The surface this nanobody covers is a patch of helices and an adjoining loop, where aromatic side chains lie among charged ones. It belongs to the dATP/dGTP diphosphohydrolase N-terminal domain-containing protein of a Phycisphaerae bacterium.

Target: MRQIMYATKFPELKKEAEDFCRGYFNQFEENIKTWPNEDGYHHRIAAALNACSFLREIAKRSGNTSLEQEYARKMTLYQNRRHLLLKRKRW

Starting nanobody: QVQLVESGGGLVQAGGSLRLSCAASGFTDGFYIMWWYRQAPGKEREWVAAITNLKGTTWYADSVKGRFTISRDNAKNTVYLQMNSLKPEDTAVYYCNVLGLSGSGEYYEYWGQGTQVTVSA

In silico complex, binder last:
């Protein structure tokens, strides 16, 4: 359950939460360029998907369909990358 | 494991003041919002005030604006609710709550046990 979504009911809190999630996700996208094969990377991708999911929901509630679709595409991209990393941990 | 411990509740006469504290332990980073809720007997729980950890952005319910002040001490991971000009209608169990996204990106939510505030006429 993503309880942080309750912040979206309060504009002042929503903006700060959004700014944090955007910063977090942007940092993840820079980091993943240099850390493609580390053991803990599937956890970092899972964490980044949480931030991305929040940003997607904000875009959806704001009526910004283009941005919502961009976050949806990125979620699919990184879900697939996470899946591939998990397959590589097989013995 | 995050623990939230409320304190500072009690019995006070109308017009008086109380200061509630919510001490948090077991988390250190990320983004989170500390909330105060209250629930009076026979009524639904209502949001009272909130403060964020990064910018200290505050929010107040209309019923408490100008009378209640939320603040925090980052060094102690403690949030305060200063309640002035108390009214019998403020009588409730006050709960603190944290909603957050950790530095490792995990969502979390924790509740304290509540502290009773009773305002006599």
């Amino acid at each position: 359950m993503r309880q942080i979504m309750y912040a979206t009911k309060f504009p002042e809190l929503k903006k700060e939460a959004e700014d944090f999630c955007r910063g977090y996700f942007n940092q993840f996208e820079e980091n993943i360029k240099t850390w493609p094969n580390e053991d803990g990377y599937h956890h970092r991708i899972a964490a980044a998907l949480n931030a991305c999911s929040f940003l997607r929901e904000i875009a959806k509630r704001s009526g910004n369909t283009s941005l919502e679709q961009e976050y949806a595409r990125k979620m699919t991209l990184y879900q697939n990358r996470r899946h591939l990393l998990l397959k590589r941990k097989r013995w | 494991q995050v623990q939230l411990v409320e304190s500072g509740g009690g019995l006070v006469q109308a017009g008086g003041s109380l200061r509630l504290s919510c001490a948090a332990s077991g988390f250190t980073d990320g983004f989170y919002i500390m909330w105060w809720y209250r629930q009076a007997p026979g009524k639904e729980r209502e949001w009272v005030a909130a403060i964020t950890n990064l910018k200290g952005t505050t929010w107040y319910a209309d019923s408490v604006k100008g009378r209640f002040t939320i603040s925090r001490d980052n060094a102690k991971n403690t949030v305060y609710l200063q309640m002035n000009s108390l009214k019998p209608e403020d009588t409730a169990v006050y709960y603190c709550n944290v909603l957050g996204l950790s530095g490792s990106g995990e969502y979390y939510e924790y509740w304290g046990q509540g502290t009773q505030v009773t305002v006599s006429a």

All structures and binding effects here are computed predictions, not laboratory measurements. Numbering runs sequentially along each chain, without an antibody scheme. Each candidate is made from, and compared with, the template: the best design so far.

Problem: Does the binder attach better after S104G?

Solution: No, it is predicted to attach about as before, and the template stays. Serine or glycine, this CDR3 residue only grazes target Tyr24 and Ala47, so its hydroxyl seems dispensable.

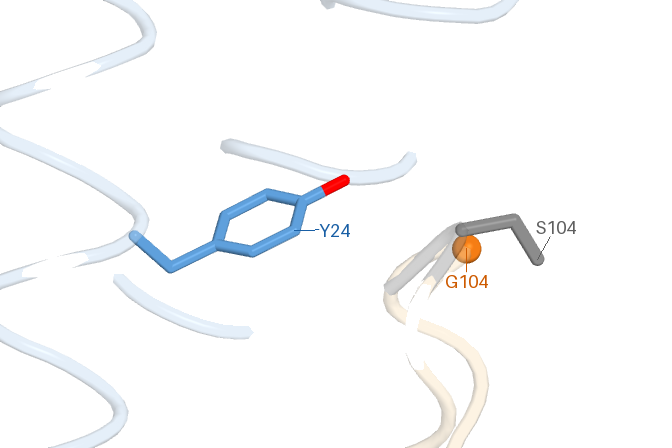
S104G near target Tyr24, with the old side chain gray, the new orange and the target blue. In every panel, a dashed line is a polar contact in that particular model; the discussion ignores those that don't recur across predictions.

Problem: Is binding enhanced by L99K?

Solution: No, predicted binding is diminished. Leu99 in CDR3 rests against target Gln3 and Tyr6, whereas the lysine candidate cannot be placed reliably. A charge may be costly where a nonpolar side chain fits, and leucine stays.

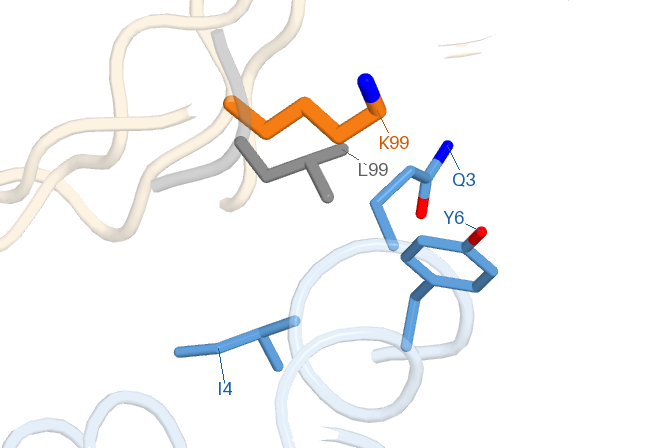
L99K with target Gln3, Ile4 and Tyr6.

Problem: Is G105S a gain-of-affinity mutation?

Solution: No, predicted affinity is essentially unchanged, and glycine stays. The backbone of Gly105 in CDR3 hydrogen-bonds to target Asn50, while serine merely brushes target Ala47. Binder Ile33 also leaves target Leu13. The contacts do not explain why these losses are tolerated.

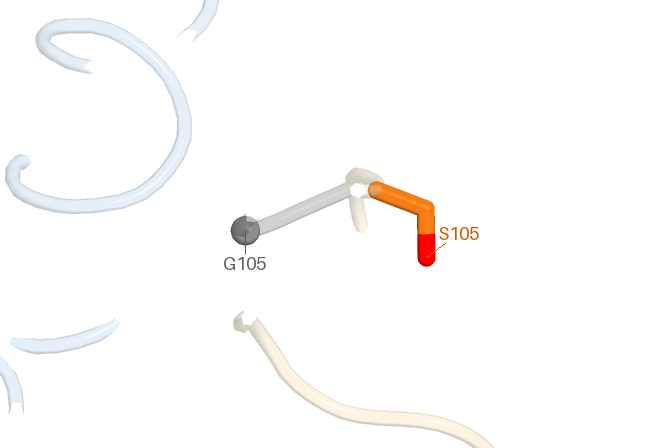
G105S, with the old binder laid onto the new pose.

Problem: What's the binding verdict on W35D with S102T?

Solution: Favorable: stronger predicted binding. Trp35 in CDR1 lies against target Phe10 and Leu13. In the candidate the pose shifts, and Asp35 contacts and hydrogen-bonds to target Tyr6 while forming a salt bridge with target Arg61. In CDR3, Ser102 has no steady partner, but Thr102 makes a backbone hydrogen bond to target Tyr24.

Elsewhere, binder Phe31 trades target Ile4 for Phe54, binder Trp47 trades target Phe10 for Met5, and binder Ile33 gains target Ile58. Binder Lys55 loses its salt bridge to target Asp19. The new seating plausibly matches both charged and nonpolar surfaces better, though neither mutation can be credited alone. Both enter the template.

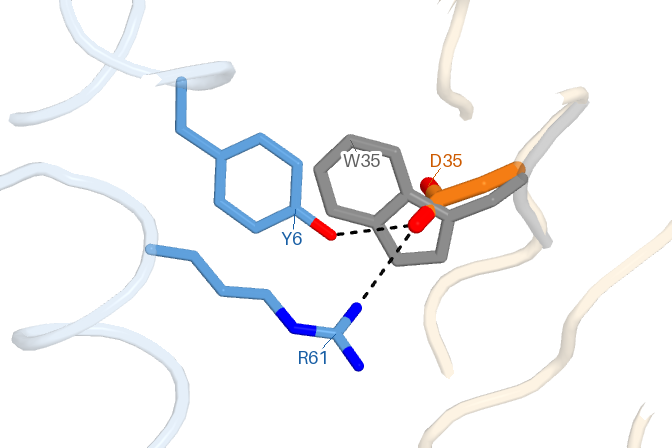
W35D with target Tyr6 and Arg61, the old binder laid onto the new pose.

Problem: Does the binder attach better after G103R?

Solution: Yes, it is predicted to attach better, and Arg103 joins the template. Both residues make the same backbone hydrogen bond from CDR3 to target Tyr24, so the contacts leave this gain unexplained.

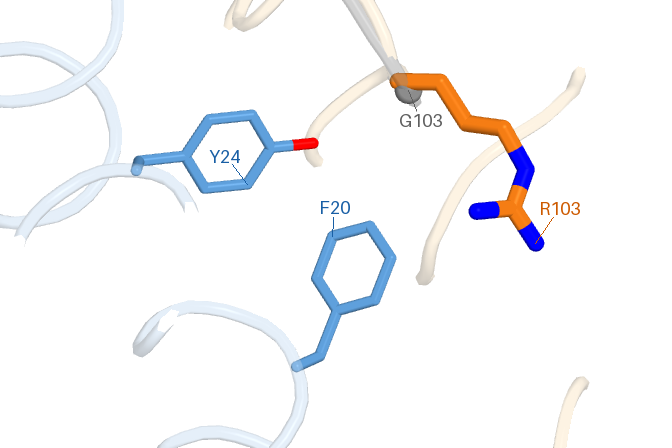
G103R with target Phe20 and Tyr24.

Problem: Is binding enhanced by K55T?

Solution: Yes, modelled binding is enhanced. Lys55 in CDR2 leans on target Glu16 and makes a backbone hydrogen bond to it. Threonine keeps these and adds a hydrogen bond, probably because its short side chain holds a hydroxyl near the carboxylate.

Binder Ala50 now meets target Tyr6. Target Lys9 exchanges its contact with binder Trp59 for packing with binder Thr57 and a backbone hydrogen bond with binder Thr58, while binder Thr52 stops packing against target Glu16. Thr55 is carried forward.

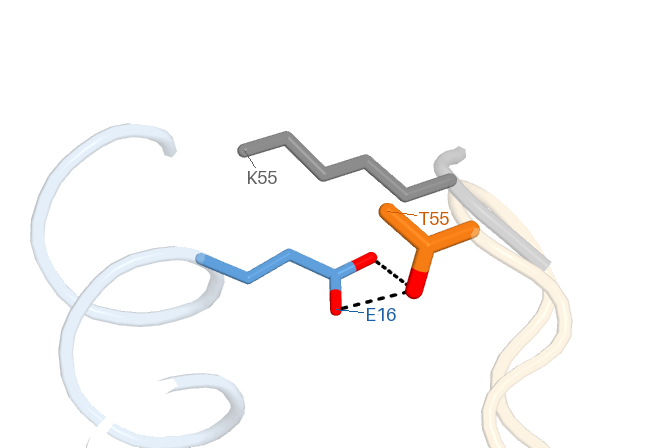
K55T with target Glu16.

Problem: Is L99I a gain-of-affinity mutation?

Solution: No, it reduces predicted affinity. In the current pose, binder Leu99 touches target Phe54, Glu57 and Arg61. Isoleucine, which branches nearer the backbone, misses Glu57. Binder Glu109 also ends up near that like-charged residue, and binder Thr58 loses its bond to target Lys9. Shape seems to matter as well as hydrophobicity, and leucine stays.

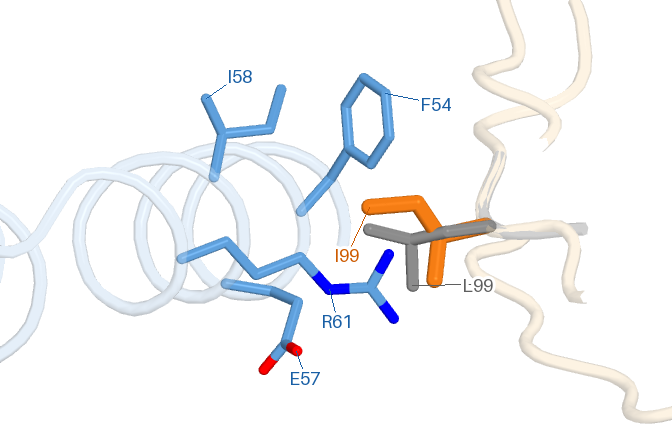
L99I with target Phe54, Glu57, Ile58 and Arg61.

Problem: What's the binding verdict on L101F?

Solution: Unfavorable: much weaker predicted binding. Leu101 in CDR3 nestles among target Phe20, Tyr24, Asn50, Ala51 and Phe54. With phenylalanine, no dependable pose emerges. Despite the aromatic neighbors, a rigid ring probably fits this pocket poorly, and the template stands.

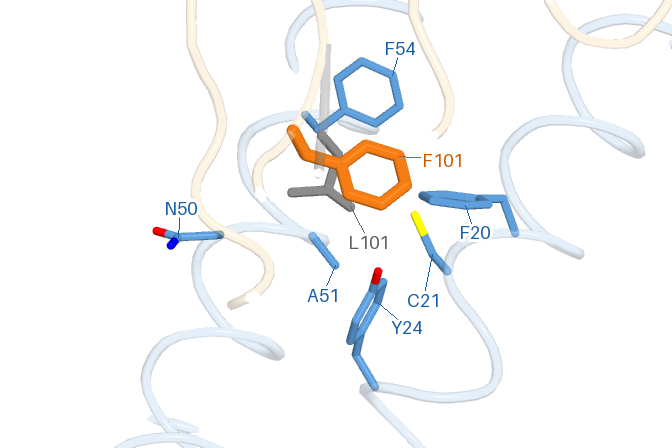
L101F laid onto the earlier pose, with target Phe20, Tyr24, Asn50 and Phe54.

Problem: Does the binder attach better after D35N with L101V?

Solution: No, it is predicted to attach far less well. Binder Asn35 keeps the hydrogen bond to target Tyr6 but loses the packing there and, being neutral, the salt bridge to target Arg61. Binder Val101 reaches only Phe20 and Phe54 of the target pocket. Target Arg61 also switches its hydrogen bond from binder Asn97 to Tyr37. Lost charge, poorer filling or both could be responsible, and neither mutation is kept.

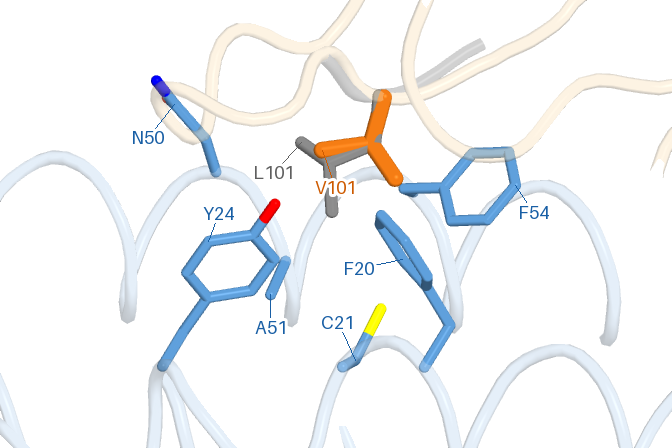
L101V with target Phe20, Tyr24, Asn50 and Phe54.

Problem: Is binding enhanced by L101A with R103H?

Solution: No, predicted binding is greatly diminished. In the template, Leu101 fills its pocket and Arg103 has a backbone bond to target Tyr24, but the candidate's placement is uncertain. Alanine would probably leave a cavity, although histidine may share the blame. Both are dropped.

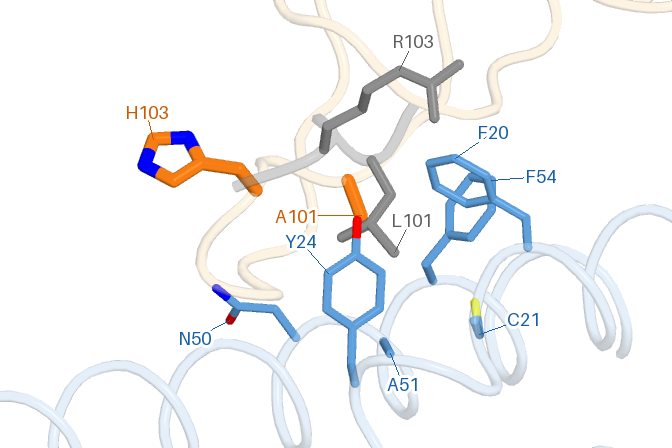
L101A and R103H laid onto the earlier pose, with target Phe20, Tyr24, Asn50 and Phe54.

Problem: Is N97R a gain-of-affinity mutation?

Solution: No, it sharply reduces computed affinity. Asn97 in CDR3 hydrogen-bonds to target Arg61, while the arginine candidate has no trustworthy pose. A long, positive side chain could crowd and repel that partner, and asparagine stays.

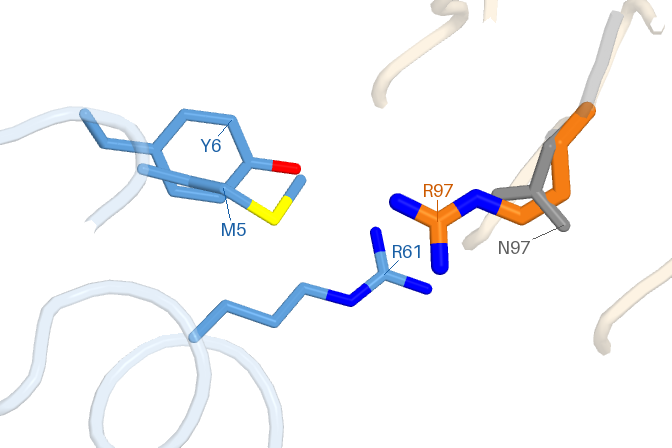
N97R laid onto the earlier pose, with target Met5, Tyr6 and Arg61.

Problem: What's the binding verdict on G105Y with E109W?

Solution: Unfavorable: much weaker binding is expected. Binder Tyr105 keeps glycine's backbone bond to target Asn50, hydrogen-bonds to the backbone of target Phe20 and touches target Cys21, Tyr24 and Ala47. Further along CDR3, Trp109 lies against target Glu57, giving up glutamate's salt bridge to target Arg61.

Binder Leu101 also loses target Tyr24, and binder Trp59 loses target Thr8. The added bulk may displace more valuable contacts, but the mutations' effects cannot be separated here. The template stands.

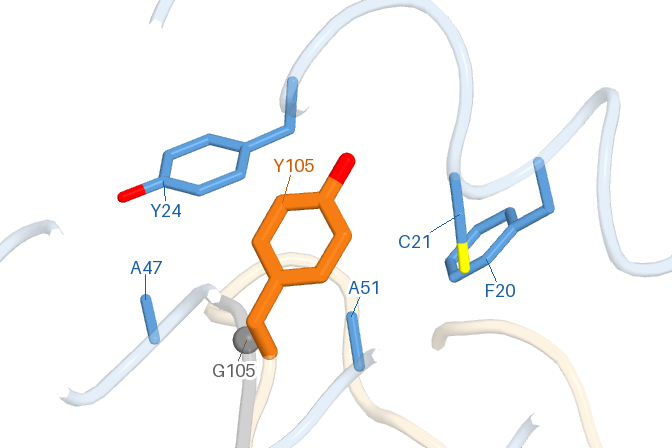
G105Y with target Phe20, Cys21, Tyr24, Ala47 and Ala51.

Problem: Does the binder attach better after E109K?

Solution: No, it is predicted to attach less well. Reversing the charge moves the salt bridge from target Arg61 to target Glu57. Binder Ala50, Thr58 and Trp59 lose packing or hydrogen bonds at target Tyr6, Lys9 and Thr8, respectively. New contacts of binder Phe31 with target Leu13 and binder Trp59 with target Lys9 apparently do not compensate, and glutamate stays.

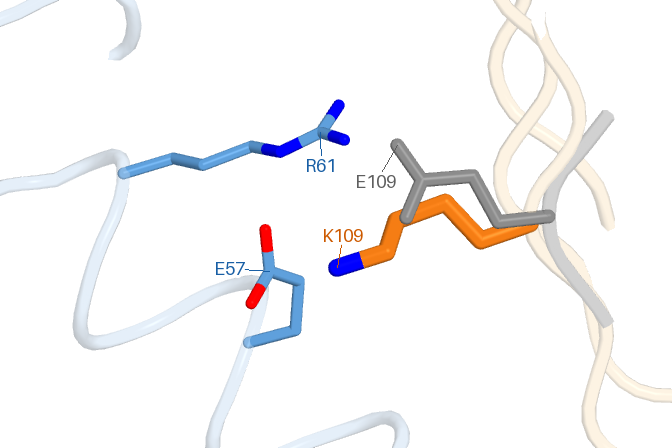
E109K with target Glu57 and Arg61.

Problem: Is binding enhanced by G105K?

Solution: No, modelled binding is greatly diminished. Lysine retains the backbone bond to target Asn50 and adds packing against target Tyr24 and Ala47. However, binder Arg103 loses its backbone bond to Tyr24, and binder Trp59 its bond to target Thr8. Since small serine is tolerated, albeit in an earlier template, bulk here may unsettle the loop. Glycine stays.

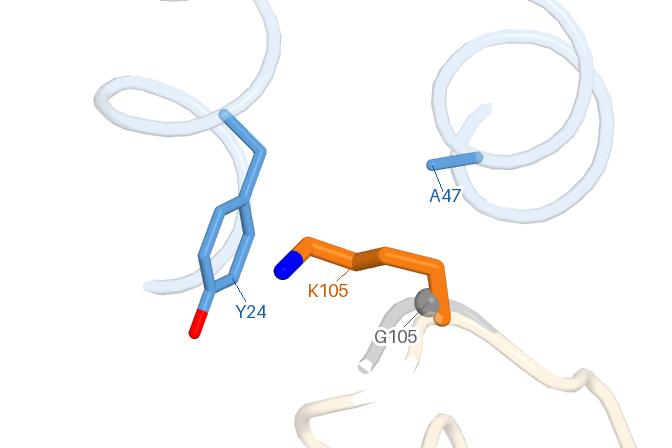
G105K with target Tyr24 and Ala47.

Problem: Is L99M with G100D a gain-of-affinity pair?

Solution: No, it sharply reduces predicted affinity. Binder Leu99 sits against target Phe54, Glu57 and Arg61, and its neighbor Gly100 just skims Phe54. The candidate finds no reliable pose. Methionine's different shape or aspartate's charge beside an aromatic ring might be at fault, and neither is kept.

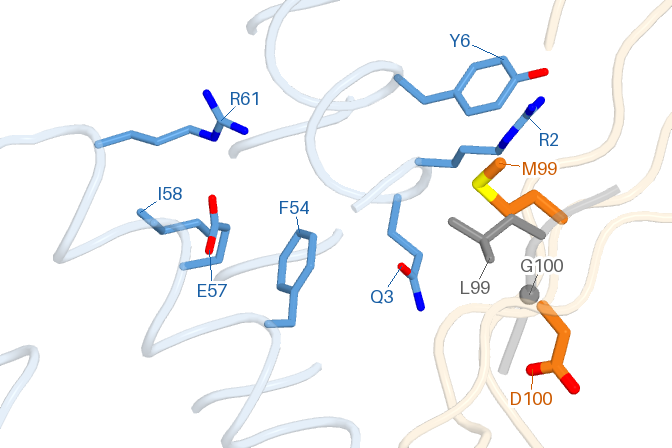
L99M and G100D with target Tyr6, Phe54, Glu57 and Arg61.

Problem: What's the binding verdict on Y107A?

Solution: Unfavorable: much weaker predicted binding. Tyr107 in CDR3 covers target Asn50, Ser53 and Phe54, whereas alanine hardly reaches Asn50. Binder Trp59 also loses target Thr8. The broad ring probably supplies packing that a methyl group cannot, and tyrosine stays.

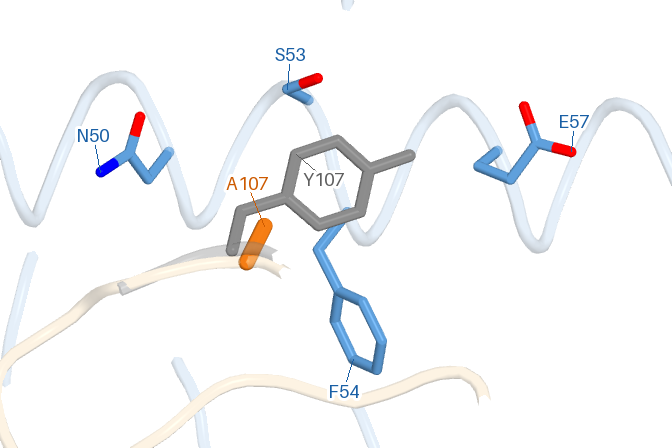
Y107A with target Asn50, Ser53, Phe54 and Glu57.

The best design overall carries W35D, K55T, S102T and G103R. Its interface is confidently modelled, and it is predicted to bind far better than the starting nanobody.

Final nanobody: QVQLVESGGGLVQAGGSLRLSCAASGFTDGFYIMDWYRQAPGKEREWVAAITNLTGTTWYADSVKGRFTISRDNAKNTVYLQMNSLKPEDTAVYYCNVLGLTRSGEYYEYWGQGTQVTVSA

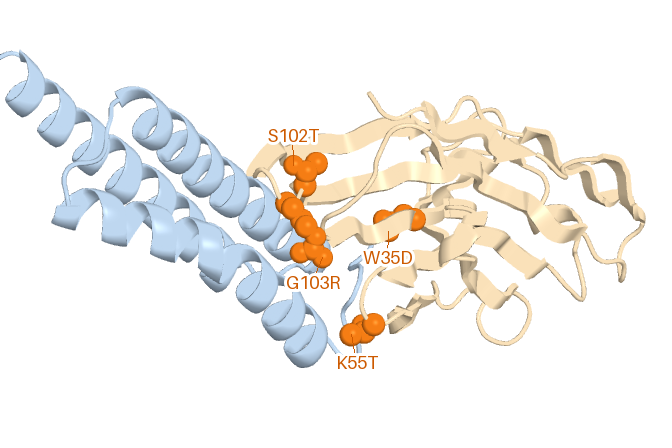
The final complex, with the target pale blue, the binder pale orange and side chains that differ from the start as orange spheres.

Against this target, the predictions favor closely fitted hydrophobic side chains around target Phe20 and Phe54: binder Leu101 in the pocket, with Leu99 and the ring of Tyr107 alongside. Binder Phe31, Ile33, Trp47 and Trp59 add packing, though no candidate tests them.

They also favor acidic or polar partners for target Arg61, supplied by binder Asp35, Glu109 and Asn97, and a short hydrogen-bond donor at binder position 55 facing target Glu16. Binder Thr102, Arg103 and a small residue at 105 suit the stretch whose backbone meets target Tyr24 and Asn50.

They disfavor positive charge at binder positions 97, 99 and 109, reshaping either leucine, trimming Tyr107 and adding bulk at 105, even when that bulk makes new contacts.